User: What surface does this 83-residue minibinder cover on the endolytic transglycosylase MltG from Peribacillus faecalis?

Target: MGYELVEKESTNKEAINQETTPKKEETQTITPSESETYQFQIPTGMGSDDISRLLFENNIIEDADQFEIYLKDHDLAKKIQIGTYQLHKGMTFEEISDTITK

Starting binder: SIIERIARNLTIYIEKDTDKAYNQAYGEMEKLERIIEAGEGREELEEYAEEITRAYYRIIDAGYEQQSRKARKLIRLIARALA

Structure prediction before any mutation:
């Protein structure tokens, strides 16, 4: 049995050498690198203008008026559903509207 | 009464004809659903049923998806409650 630590030689048993690069574990966090996830609620009594303003105030979109125009141009305002959603910065208007109209 | 107020609020919201107003109407539909499921207010329901049902058909015609599904359910619940 070798003495301890000859791991400096010991054991290379293992061999592993090293380097294993392997990313290992920590790479598997689904890192929403740079994204923030926000829980967004659409209760009763909220219109598309209210929704767009709240998205802007929470920094999910950069222009509330343009989002409202997008909803109107794509005939989506009548499809918005009351509910709770997970949104994040960087979502496009299409991604946000797909999420809240399902 | 609560059912009378529901009927009047529905008329107001349908006349506004905005997406916000139809989402406000959804809240009134939830209130009525709870009342019917509790078996309450049958005489008032009978008095206002035609007005409320007509308002629900106007909501369906406006094309709001979630509100239309709830309105169709309530039309059936009203009919069953008064049968």
């Amino acid at each position: 049995m070798g003495y301890e630590l000859v791991e400096k030689e010991s054991t290379n048993k293992e061999a592993i050498n090293q380097e294993t690069t392997p990313k290992k574990e920590e790479t598997q966090t689904i890192t929403p690198s740079e994204s923030e996830t926000y829980q967004f609620q659409i209760p009763t009594g909220m219109g598309s203008d209210d929704i767009s303003r709240l998205l802007f105030e929470n920094n999910i979109i950069e222009d509330a008026d343009q989002f409202e125009i997008y909803l109107k141009d794509h005939d989506l305002a009548k499809k918005i559903q009351i509910g709770t959603y997970q949104l994040h910065k960087g979502m496009t208007f299409e991604e946000i509207s797909d999420t809240i109209t399902k | 009464s609560i059912i009378e107020r529901i009927a009047r609020n529905l008329t107001i919201y349908i006349e506004k004809d905005t997406d916000k107003a139809y989402n406000q109407a959804y809240g009134e539909m939830e209130k009525l659903e709870r009342i019917i499921e509790a078996g309450e207010g049958r005489e008032e329901l009978e008095e206002y049923a035609e007005e409320i049902t007509r308002a629900y058909y106007r909501i369906i015609d406006a094309g709001y998806e979630q509100q239309s599904r709830k309105a169709r359910k309530l039309i059936r619940l009203i009919a069953r409650a008064l049968a």

Expert: It covers two stretches of the target: a glycine-containing loop leading into a helix, from Ile42 to Asp50, and a helix end and loop, from Ala77 to Ile82. The binder's second helix meets mainly the former, while the turn between its third and fourth helices meets the latter. All structures and binding outcomes here are computed, not measured.

User: The first mutation is lysine 20 to alanine. In the binder's second helix, Lys20 lies against target Gly45, Met46 and Gly47 and forms a salt bridge with Asp50. Is binding tighter, looser or the same?

Expert: Looser, by prediction, with no reliable bound arrangement. Alanine lacks both the reach to cover that loop and the charge to pair with Asp50, which probably explains the loss. The starting design remains the baseline, our best so far.

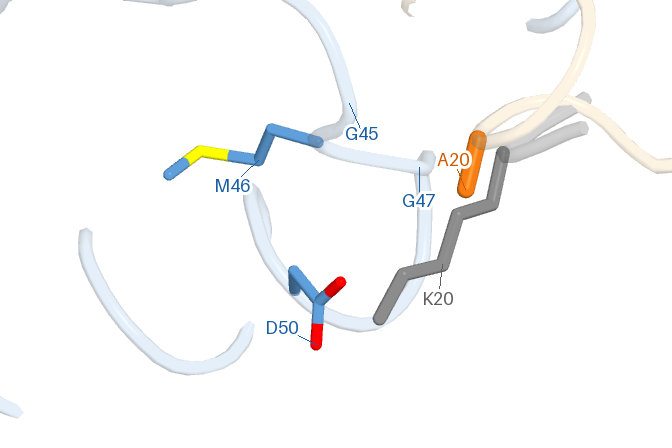
Lysine 20 to alanine near target Gly45, Met46, Gly47 and Asp50, with the old side chain gray, the new orange and target residues blue. Here and below, any dashes link polar atoms that lie close in one sampled model; only those that persist from model to model count as bonds in the text.

User: Next come glycine 41 to leucine and glycine 63 to aspartate, both in binder loops. Gly41 makes no lasting target contact, and Gly63 grazes target Lys78. True or false: binding changes very little.

Expert: False; predicted binding deteriorates sharply, and the placement becomes uncertain. Glycine permits turns that other residues strain to make, so either loop might be distorted.

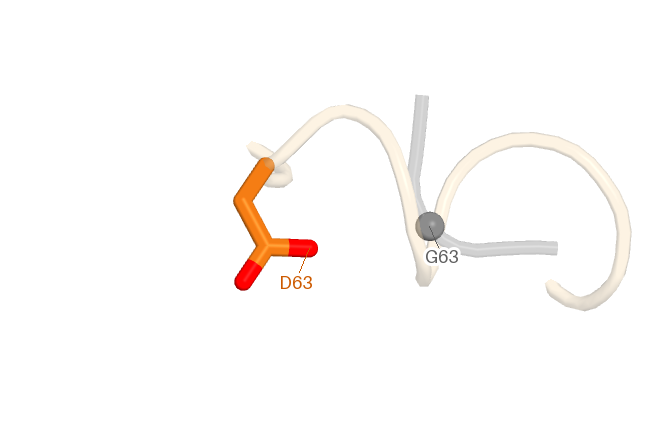
Glycine 63 to aspartate, overlaid on the earlier pose, with no target residue close enough to draw.

User: Ala62, ending the binder's third helix, hydrogen-bonds through its backbone to target Lys78. What does alanine 62 to phenylalanine do to affinity?

Expert: It lowers predicted affinity and leaves no trustworthy pose. A backbone bond needs no large side chain, and the ring may crowd the turn that positions it.

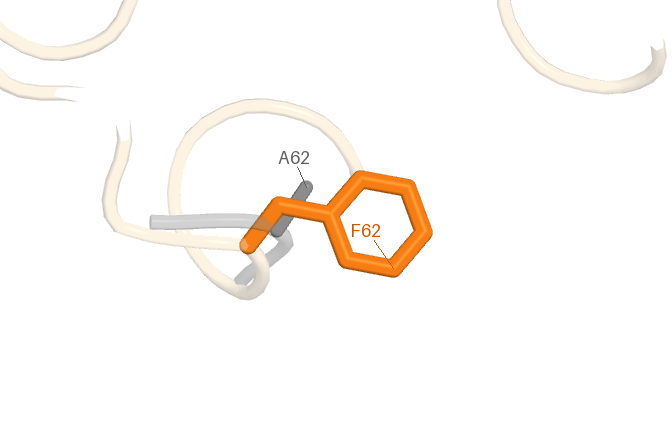
Alanine 62 to phenylalanine, overlaid on the earlier pose, with no target residue within drawing range.

User: Take tyrosine 64 to leucine with glutamine 66 to aspartate. The binder's loop residue Tyr64 rests on target Lys78. Gln66, in its fourth helix, touches target Gln81 and Ile82 and hydrogen-bonds to the Ile82 backbone. Is affinity lost or gained?

Expert: Much predicted affinity is lost, and docking is unresolved. Leucine removes an aromatic face, while aspartate is shorter than glutamine and lacks its hydrogen-bond donor. Either could be responsible.

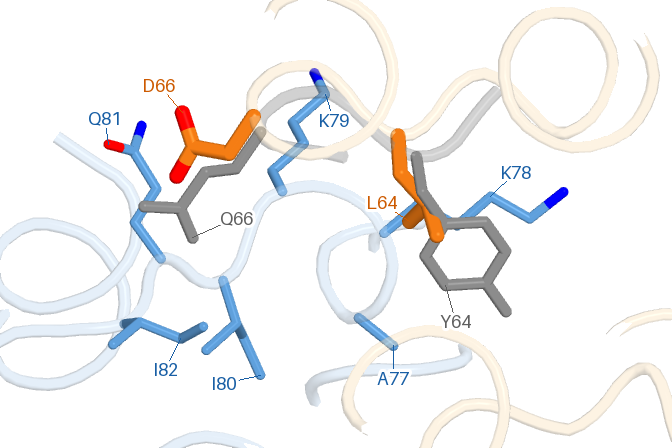
Tyrosine 64 to leucine and glutamine 66 to aspartate, overlaid on the earlier pose beside target Ala77 through Ile82.

User: Glu65, starting the binder's fourth helix, shares a backbone-to-backbone hydrogen bond with target Lys78 and leans on Lys79. What is the verdict on glutamate 65 to lysine?

Expert: About the same predicted binding. Lys65 keeps the backbone bond and adds one to the backbone of target Lys102, but loses the Lys79 contact. These changes may cancel.

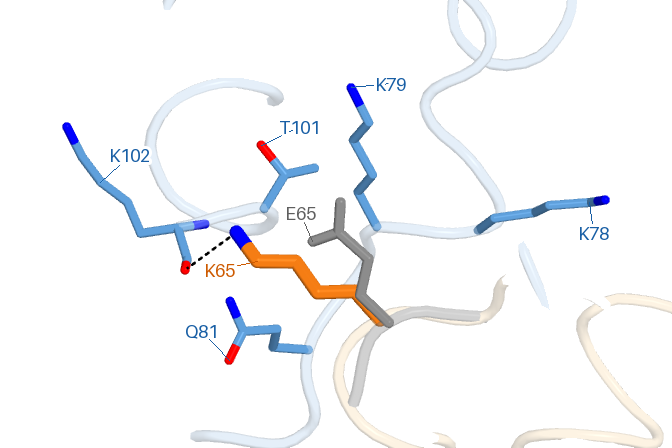
Glutamate 65 to lysine among target Lys78, Lys79, Gln81, Thr101 and Lys102.

User: True or false: glutamate 65 to glutamine, at that same spot beside target Lys78 and Lys79, changes binding very little.

Expert: True, as modelled. Gln65 preserves both of glutamate's contacts. Since neutralizing and reversing the charge each do little, charge seems unimportant here, and the baseline keeps Glu65.

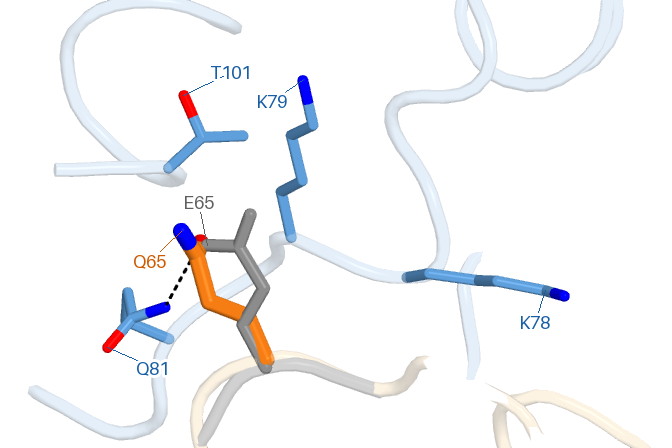
Glutamate 65 to glutamine beside target Lys78, Lys79, Gln81 and Thr101.

User: Tyr26, in the binder's second helix, sits against target Ile82, whose backbone bonds with binder Gln66. What does tyrosine 26 to tryptophan, together with glutamine 66 to leucine, do?

Expert: It greatly lowers predicted affinity, with no dependable complex. Leucine's side chain cannot hydrogen-bond and tryptophan may be too bulky, but their effects are not separated.

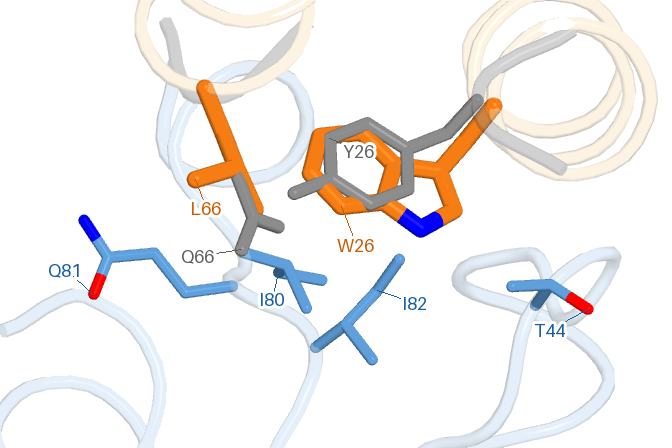
Tyrosine 26 to tryptophan and glutamine 66 to leucine near target Thr44, Ile80, Gln81 and Ile82.

User: Does glutamine 66 to tyrosine alone, replacing the amide that meets target Gln81 and Ile82, lose or gain affinity?

Expert: It loses predicted affinity, and its position on the target is unclear. Tyrosine can hydrogen-bond, but its long, rigid ring probably cannot put the hydroxyl where the amide sits.

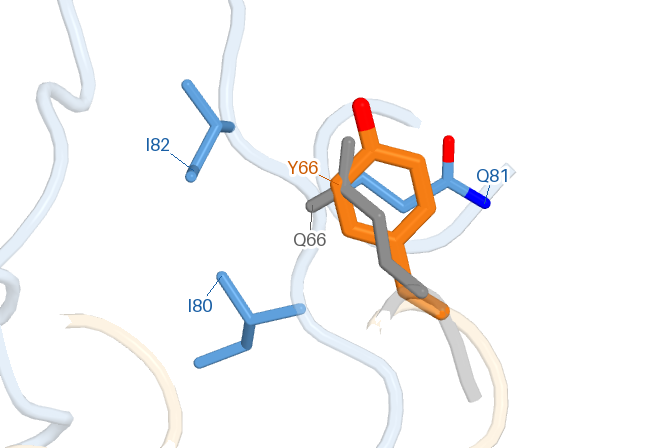
Glutamine 66 to tyrosine beside target Ile80, Gln81 and Ile82.

User: Give a verdict on tyrosine 26 to glutamate, which replaces the binder's ring against target Ile82.

Expert: Much looser in the prediction, without a convincing pose. Isoleucine offers a hydrophobic surface, likely a better partner for a ring than for a carboxylate that prefers water.

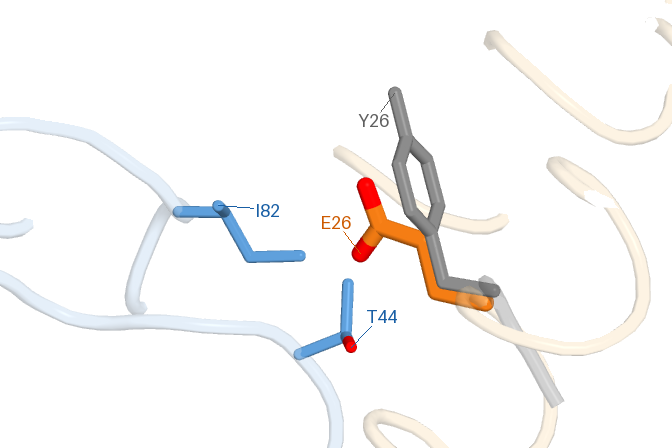
Tyrosine 26 to glutamate near target Thr44 and Ile82.

User: Binder Glu65 still touches target Lys78 and Lys79. True or false: glutamate 65 to histidine changes binding very little.

Expert: False; predicted binding improves, and His65 enters the baseline. It retains both contacts and hydrogen-bonds to the target's Lys102 backbone. Lysine makes that bond without touching Lys79, and glutamine does the reverse, so histidine's advantage plausibly comes from doing both.

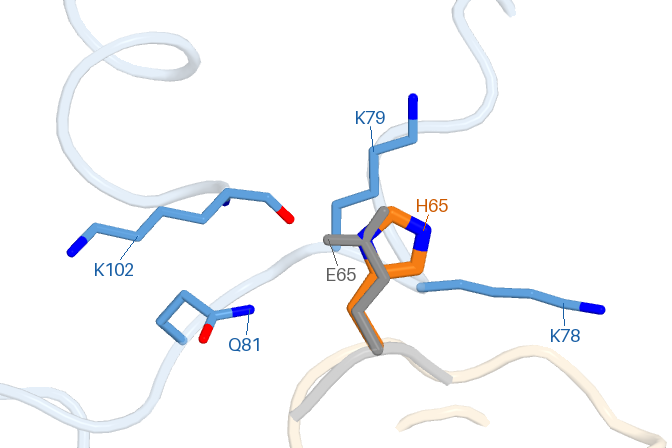
Glutamate 65 to histidine among target Lys78, Lys79, Gln81 and Lys102.

User: What does glycine 63 to threonine with histidine 65 to glutamine do? Binder Gly63 only brushes target Lys78, while His65 engages Lys78, Lys79 and Lys102.

Expert: It lowers predicted affinity. Thr63 gains a hydrogen bond to Lys78, but Gln65 gives up the one to Lys102. Glutamine earlier only matched glutamate, so losing histidine could explain the drop, leaving threonine's own effect unknown.

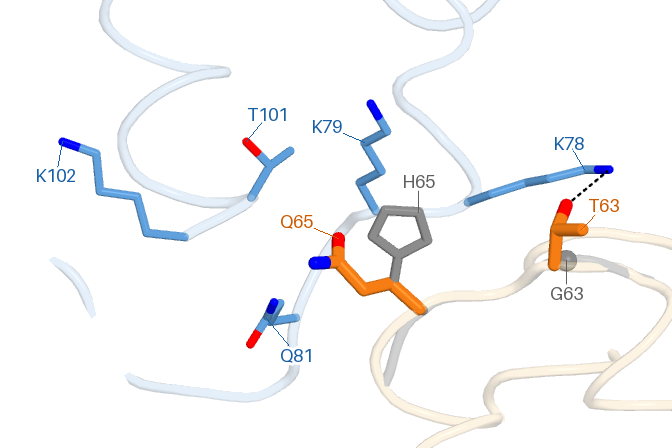
Glycine 63 to threonine and histidine 65 to glutamine near target Lys78, Lys79, Gln81, Thr101 and Lys102.

User: Binder Gln66 reaches target Gln81 and the Ile82 backbone. Does glutamine 66 to asparagine lose or gain affinity?

Expert: It loses a great deal, by prediction, and no binding mode is well supported. Asparagine carries the same amide on a chain one carbon shorter, suggesting that precise reach matters.

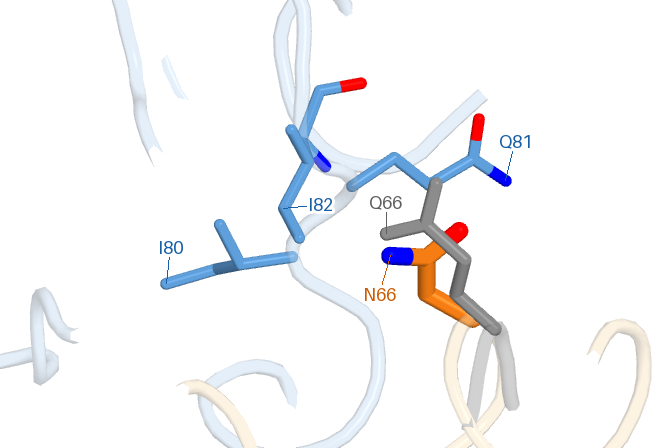
Glutamine 66 to asparagine beside target Ile80, Gln81 and Ile82.

User: Now tyrosine 64 to leucine by itself, where the binder's ring lies on target Lys78. Tighter, looser or the same?

Expert: Far looser as computed, with the docking in doubt. This mutation is therefore damaging even with Gln66 intact. A flat aromatic face probably suits lysine's long chain and positive tip better than branched leucine does.

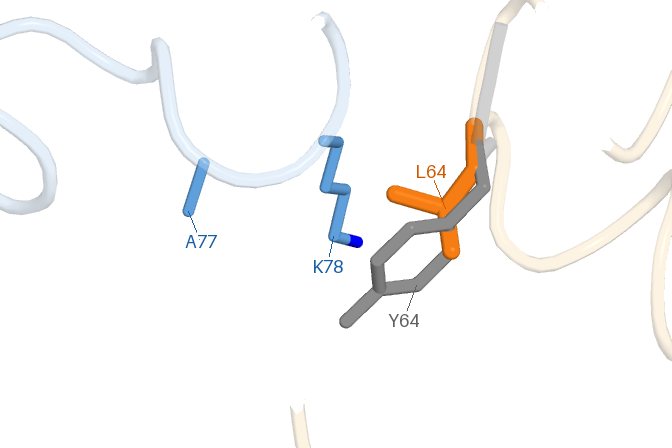
Tyrosine 64 to leucine, overlaid on the earlier pose near target Ala77 and Lys78.

User: Gln24, in the binder's second helix, presses against target Gly45. True or false: glutamine 24 to serine changes binding very little.

Expert: False; modelled binding improves, so Ser24 joins His65 in the baseline. Serine only skims Gly45, while neighboring binder Asn23 gains close contact with target Met46. The smaller side chain may let the helix settle against the loop.

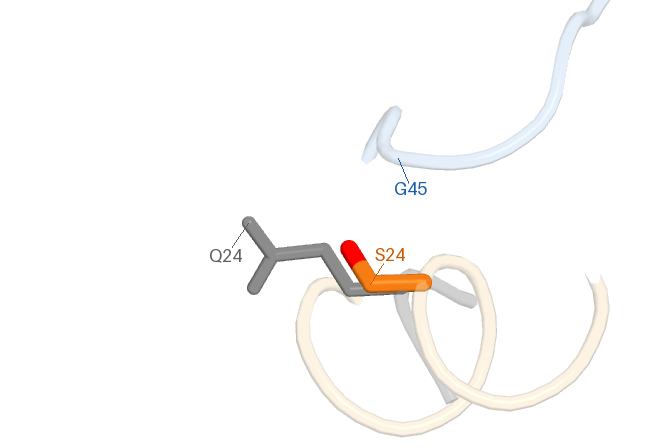
Glutamine 24 to serine beside target Gly45.

User: Arg54, in the binder's third helix, has no persistent target contact. What does arginine 54 to glutamate do?

Expert: Nothing meaningful; predicted affinity holds steady. Glu54 also stays clear of the target, which probably explains the tolerance. The baseline retains arginine.

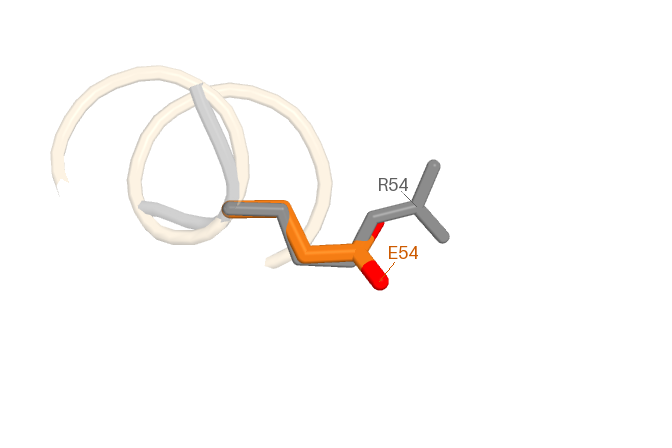
Arginine 54 to glutamate, with no target residue near enough to show.

User: Asp19, in the binder's second helix, touches target Gly47 and hydrogen-bonds to both the backbone and side chain of Ser48. Does aspartate 19 to serine lose or gain affinity?

Expert: It loses heavily in the prediction. Ser19 keeps only the bond to the Ser48 backbone. A carboxylate can accept hydrogen bonds from several directions at the start of a helix, which a short hydroxyl apparently cannot match.

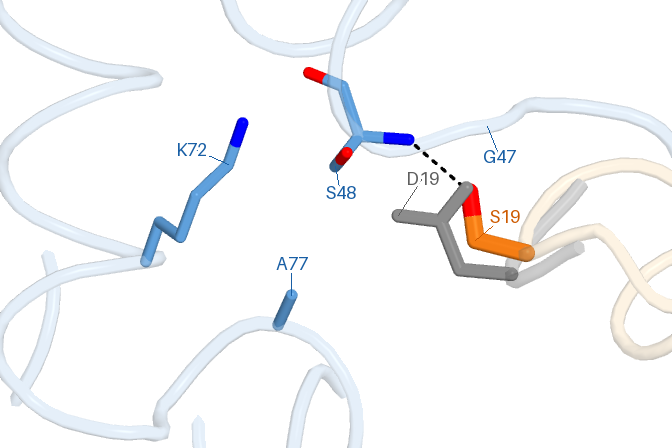
Aspartate 19 to serine with target Gly47, Ser48, Lys72 and Ala77.

User: What is the verdict on glutamine 67 to glutamate with alanine 79 to glutamate? Both sit in the binder's fourth helix, and neither regularly touches the target.

Expert: Tighter, as predicted, and both enter the baseline. Neither glutamate makes steady target contact, although binder Asp19 now meets target Ala77. The contacts do not clearly explain the gain, and neither mutation can be credited alone.

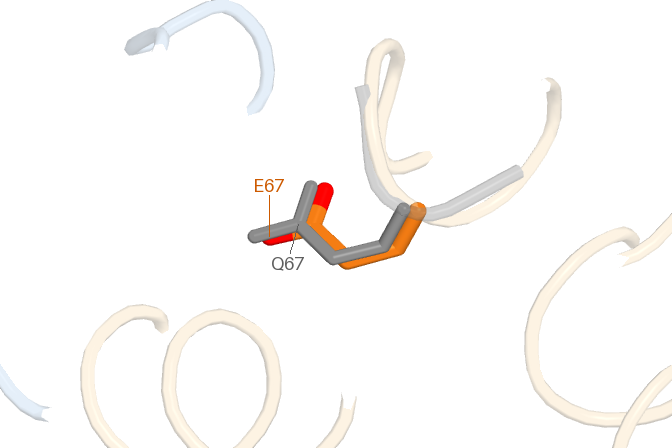
Glutamine 67 to glutamate, with no target residue close enough to appear.

User: Which design is best overall?

Expert: The one carrying Ser24, His65, Glu67 and Glu79. Its predicted binding is far better than the starting design's, and its interface is modelled with confidence.

Final binder: SIIERIARNLTIYIEKDTDKAYNSAYGEMEKLERIIEAGEGREELEEYAEEITRAYYRIIDAGYHQESRKARKLIRLIERALA

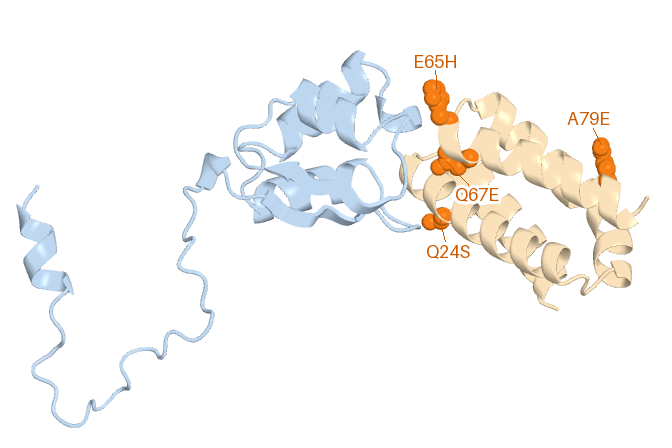
The final complex, with the target pale blue, the binder pale orange and side chains that differ from the start as orange spheres.

User: What does this target want from a binder?

Expert: Along the target's glycine-containing loop and adjoining helix, the predictions favor binder Asp19 bonding to Ser48, Lys20 pairing with Asp50, and a small serine at 24. Binder Asn23 bonds to the loop's backbone, though it is never varied.

On the other stretch, they favor binder tyrosines at 26 and 64 against target Ile82 and Lys78, a histidine at 65 that reaches both Lys79 and Lys102, and a full-length glutamine at 66 for the Ile82 backbone. Binder Arg69, also never varied, bonds to target Gln81 in the final design. Glutamates at binder positions 67 and 79 are favored as a pair, for unclear reasons.

The predictions argue against shortening the binder's side chains at 19, 20 or 66, putting a bulky ring at 62 or 66, swapping Tyr26 for an acid or Tyr64 for leucine, and replacing both loop glycines, 41 and 63, together.